Mutations in a nanobody designed against a bacterial polymer-forming cytoskeletal protein

Target, a bacterial polymer-forming cytoskeletal protein (possibly a single domain): MDTQQAVADAAPHEANEDGVESRRDGANKITLGPGDSLDGKLNYNGHVTVQGQAQGEFRVTGNFDVGNGATVKALIEGSNVTIKGDVEGVLTARDKLTLGKSAKLSGDVTVKRLQIEDGASFNGHVRMGSFEQSSGS

Starting nanobody, numbered sequentially rather than by an antibody scheme: QVQLVEYGGGSVQAGGYLRLSCVASGSTLMILNGGWYRQAPGKERELVASIDVYGKTNYADSVKGRFTISRDNAKNTVYLQMNSLKPEDTAVYYCAATFTAERGVTYWGQGTQVTVSS

Structures and outcomes were computed rather than measured, with every effect on binding predicted from a modelled interface.

The first variant combined T100→V and R103→S in CDR3 and scored above the starting design. T100 had rested against target G89, whereas valine only grazed that residue and the nearby E88, V90, G107 and D108. R103 had formed a salt bridge with target D108 and lain against H125; serine gave up the bridge and scarcely reached the histidine. Elsewhere, binder L29 gained a backbone hydrogen bond to target E88. The salt bridge was evidently dispensable in this combination, but neither mutation could be credited alone. Both were carried forward in the parent, the best design so far.

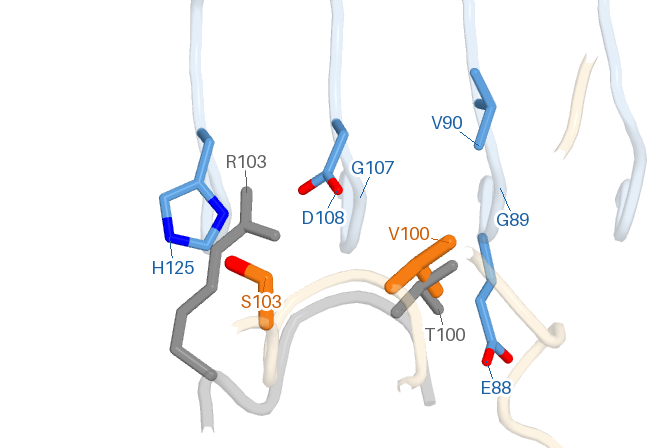
T100→V and R103→S near target E88, G89, D108 and H125, with old side chains in gray, new ones in orange and target residues in blue. Here and below, any dashes link polar atoms that lie close in one sampled model; the text goes by what most predictions agree on, which may be fewer bonds.

L29→K, in CDR1, was predicted to bind better than the parent. Leucine had both touched target E88 and made a backbone hydrogen bond to it, and lysine retained only the touch. A positive charge beside a glutamate may have been favorable, although no salt bridge appeared and the contacts alone did not explain the gain. K29 was kept.

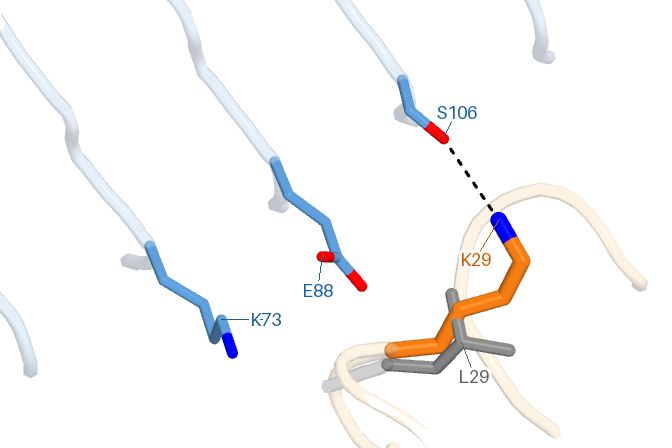
L29→K beside target K73, E88 and S106.

At the next CDR1 position, M30→F scored above the parent. Methionine had contacted target A74 and L75 and formed a backbone hydrogen bond to E88. Phenylalanine preserved that bond and the A74 contact, left L75, and added K73, E88 and G89 to the surface it covered. Binder A101 also came against target N123. Alanine and glycine leave a strand surface relatively open, so a flat ring probably fitted well there, flanked by the aliphatic parts of the lysine and glutamate. This variant became the parent.

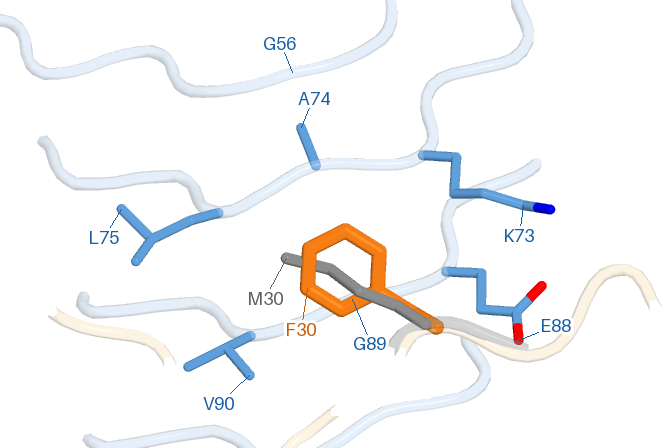
M30→F among target K73, A74, L75, E88 and G89.

The CDR3 mutation A101→H scored far below the parent. Alanine had made a backbone hydrogen bond to target D108 while touching N123. Histidine still touched N123, but the bond was lost, and a new backbone hydrogen bond from binder framework residue A74 to target Q55 did not compensate. The larger side chain may have kept the loop from approaching D108 closely enough. A101 was retained.

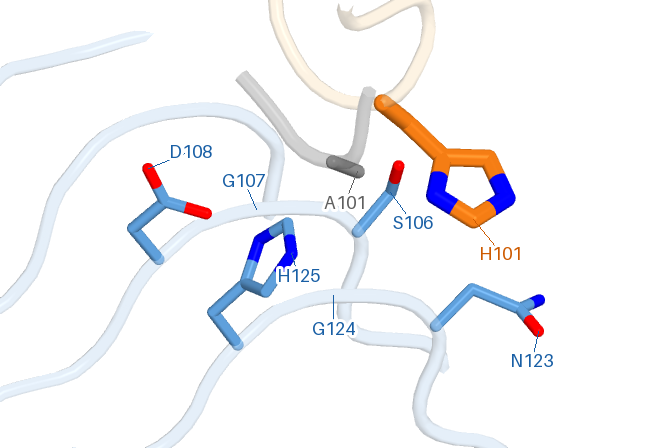
A101→H near target G107, D108 and N123.

With Y54→S in CDR2, the nanobody was predicted to bind much worse. The tyrosine had lain against target L75, whereas serine made only glancing contact with L75 and R59. A short polar side chain probably could not replace the cover that an aromatic ring gave to the leucine. The parent kept Y54.

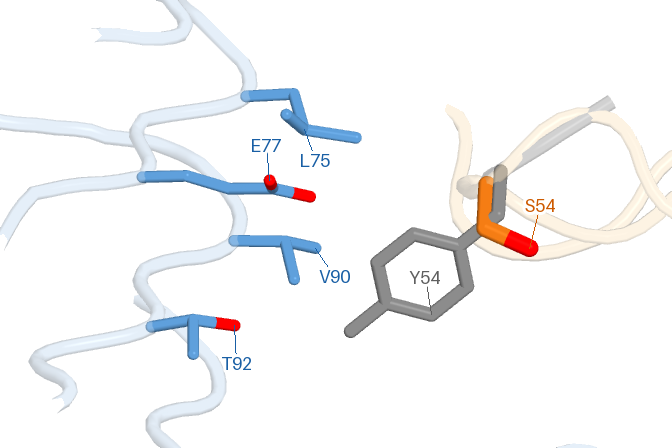
Y54→S with target L75, E77, V90 and T92.

V53→M, also in CDR2, fell far below the parent. Valine had contacted both L75 and V90 of the target, while methionine contacted only V90. Binder Y54 also lost its contact with L75, and binder A101 lost its backbone hydrogen bond to D108. The longer side chain, although still hydrophobic, appeared to disturb the seating of both CDR2 and CDR3. It was not adopted.

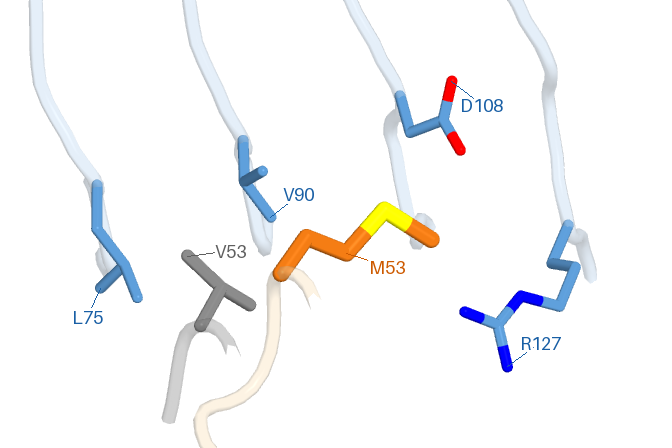
V53→M beside target L75, V90 and D108.

A variant carrying F30→L in CDR1 was predicted to bind far worse than the parent. Leucine preserved the backbone hydrogen bond to target E88 but lost the ring's close contacts with K73, A74, E88 and G89. Binder K29 settled against E88, while binder A101 came away from N123. Hydrophobicity alone thus seemed insufficient at position 30, where a branched side chain did not reproduce the broad face of the ring. F30 stayed.

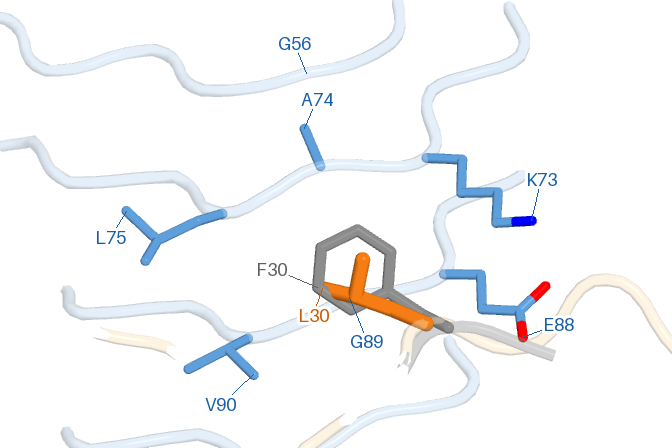
F30→L among target K73, A74, E88 and G89.

Together, L32→Y in CDR1 and V53→G in CDR2 scored below the parent. L32 had only brushed target V90 and D108, and tyrosine made fuller contact with both. Glycine, having no side chain, largely surrendered the valine's contacts with L75 and V90. Binder F30 gained contact with target V90, and binder Y54 formed a hydrogen bond to target T110 but left L75. The backbone hydrogen bond from binder A101 to D108 also disappeared. The new contacts apparently did not offset these losses, though the effects of the two mutations could not be separated. Neither was kept.

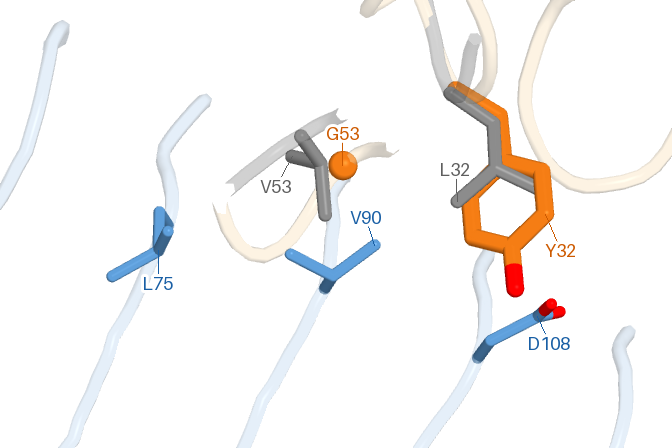
L32→Y and V53→G with target L75, V90 and D108.

The conservative mutation L32→I, made alone, was also predicted to bind worse. Like leucine, isoleucine lay only at the edge of contact with target V90 and D108, so the contacts offered no explanation. Branching closer to the backbone might have affected the shape of CDR1, but this was conjecture. L32 remained in place.

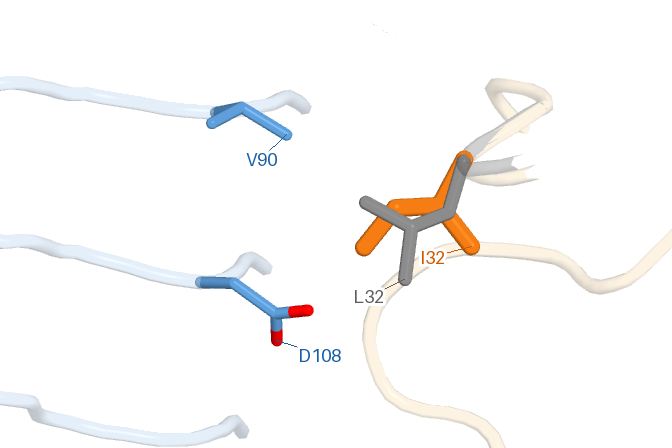
L32→I near target V90 and D108.

F30→W scored well below the parent, a large drop. The variant could not be placed reliably on the target, so its contacts could not be compared with those of phenylalanine at K73, A74, E88 and G89. Tryptophan preserves aromatic character, and its larger double ring may simply have exceeded the available space. The parent was unchanged.

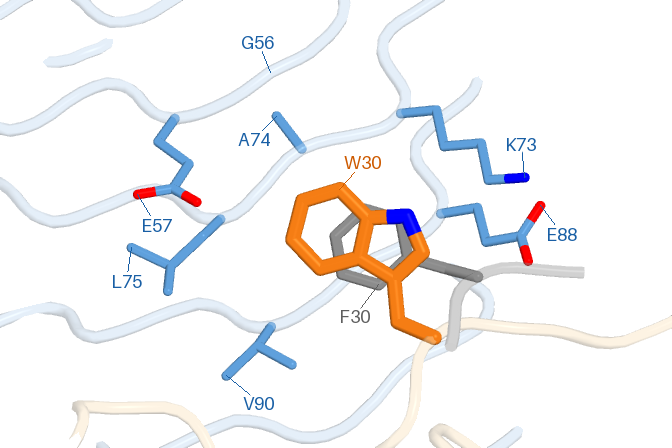
F30→W near target K73, A74, L75 and E88.

For F30→D, predicted binding was again far worse. Modelling gave no dependable arrangement of the complex, leaving the explanation to general chemistry. Aspartate would remove the nonpolar face that had covered target A74 and G89 and would put a negative charge near E88. Any attraction to target K73 was apparently insufficient, and the mutation was discarded.

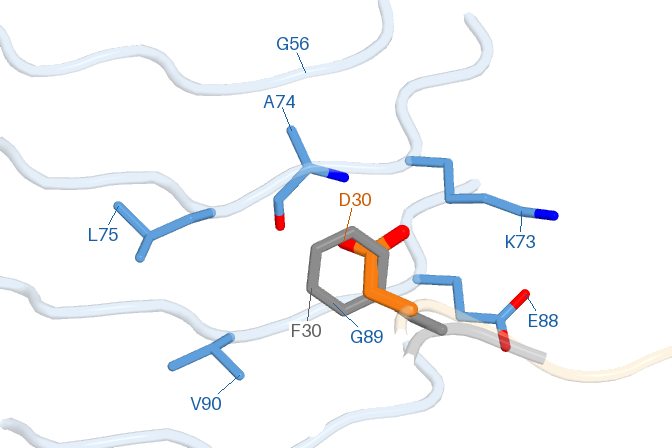
F30→D, with the variant laid onto the parent's pose, near target K73, A74, E88 and G89.

In CDR3, V100→L scored far below the parent. In the parent of this variant, the valine sat snugly against target E88, G89 and G107, more closely than when it was introduced. The position of the leucine variant on the target was uncertain. Because the two glycines allow a close approach to the target backbone, a longer side chain may have held the loop away. V100 was retained.

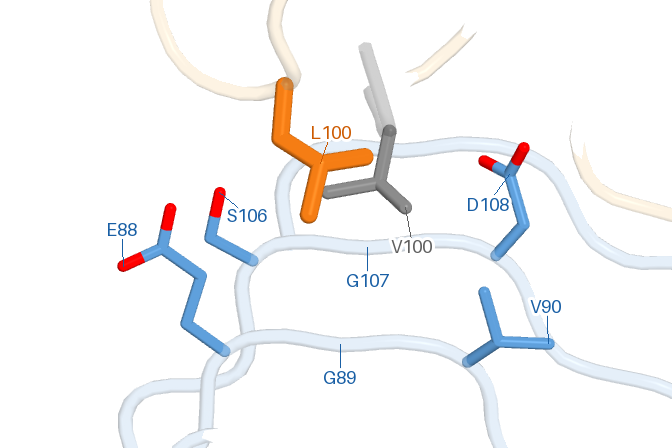
V100→L beside target E88, G89, V90 and G107.

The CDR1 mutation T28→K scored about level with the parent. Threonine had made a backbone hydrogen bond to target K73, whereas lysine lacked that bond and only skimmed E88. Either the bond contributed little or the positive charge near E88 made up for its loss. With no predicted advantage, the parent kept T28.

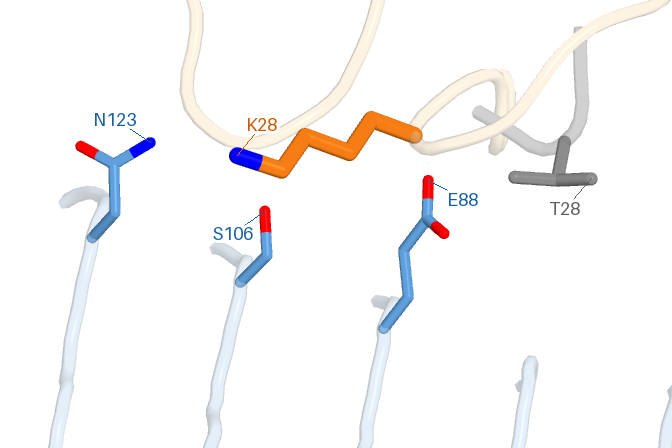
T28→K, with the parent laid onto the variant's pose, near target E88, S106 and N123.

Introducing F30→I left the design far below the parent. No trustworthy binding geometry emerged to show what became of the phenylalanine's contacts with target K73, A74, E88 and G89. Isoleucine, like leucine, is branched and lacks a flat face. Together with the methionine, tryptophan and aspartate results, this suggested that the site depended on both shape and size. F30 was again kept.

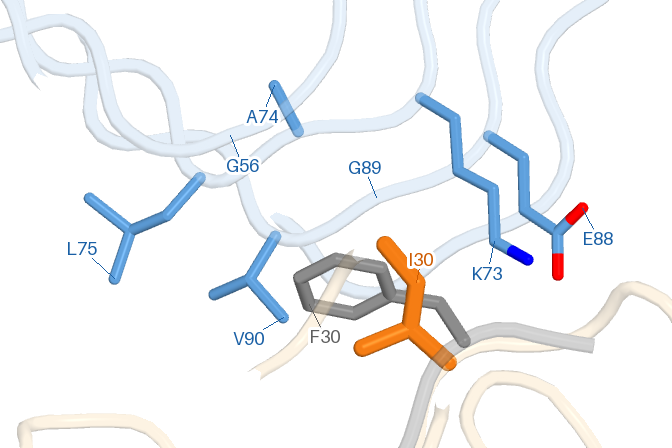
F30→I among target K73, A74, E88 and G89.

V53→L in CDR2 was predicted to bind much worse than the parent. Its orientation on the target was unresolved, so the fate of the valine's contacts with L75 and V90 was unknown. As with methionine, a side chain longer than valine may have been too much for the space beside these residues. The mutation was not carried forward.

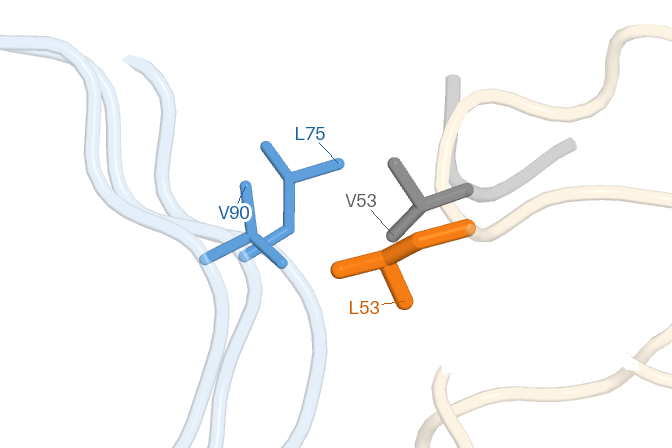
V53→L beside target L75 and V90.

The best design overall carried L29→K, M30→F, T100→V and R103→S. It scored far above the starting nanobody, and its interface was predicted with moderate confidence.

Final nanobody: QVQLVEYGGGSVQAGGYLRLSCVASGSTKFILNGGWYRQAPGKERELVASIDVYGKTNYADSVKGRFTISRDNAKNTVYLQMNSLKPEDTAVYYCAATFVAESGVTYWGQGTQVTVSS

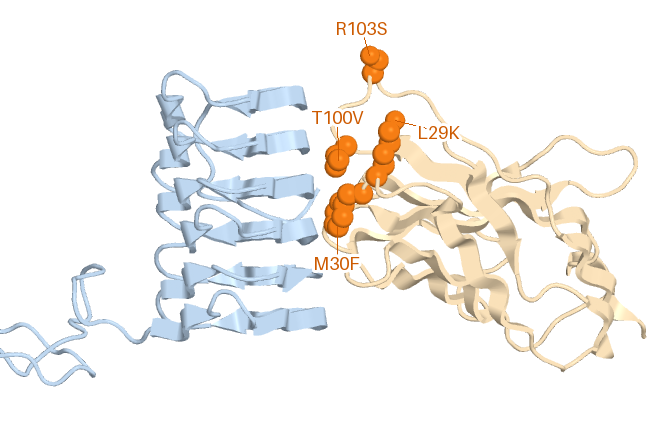
The whole final complex, with the target in pale blue, the nanobody in pale orange and side chains that differ from the start as orange spheres.

Overall, the predictions favored closely fitting nonpolar side chains against the target's strands. Binder position 30 did best with phenylalanine, spread over target K73, A74, E88 and G89 with a backbone hydrogen bond to E88. In CDR2, they favored a compact valine at 53 against target L75 and V90, and a tyrosine at 54 over L75. In CDR3, they favored valine at 100 against target E88, G89 and G107, and a small alanine at 101, touching N123 and bonding through the backbone to D108. Lysine was preferred to leucine at 29 and leucine to isoleucine at 32, while 28 accepted threonine or lysine. Binder framework residues N73 and A74 also contributed contacts, the former with target G56 and E57 and the latter with D39, but were never mutated. The predictions argued against aliphatic, acidic or larger aromatic replacements for F30, against shrinking Y54 to serine, and against enlarging V53, V100 or A101.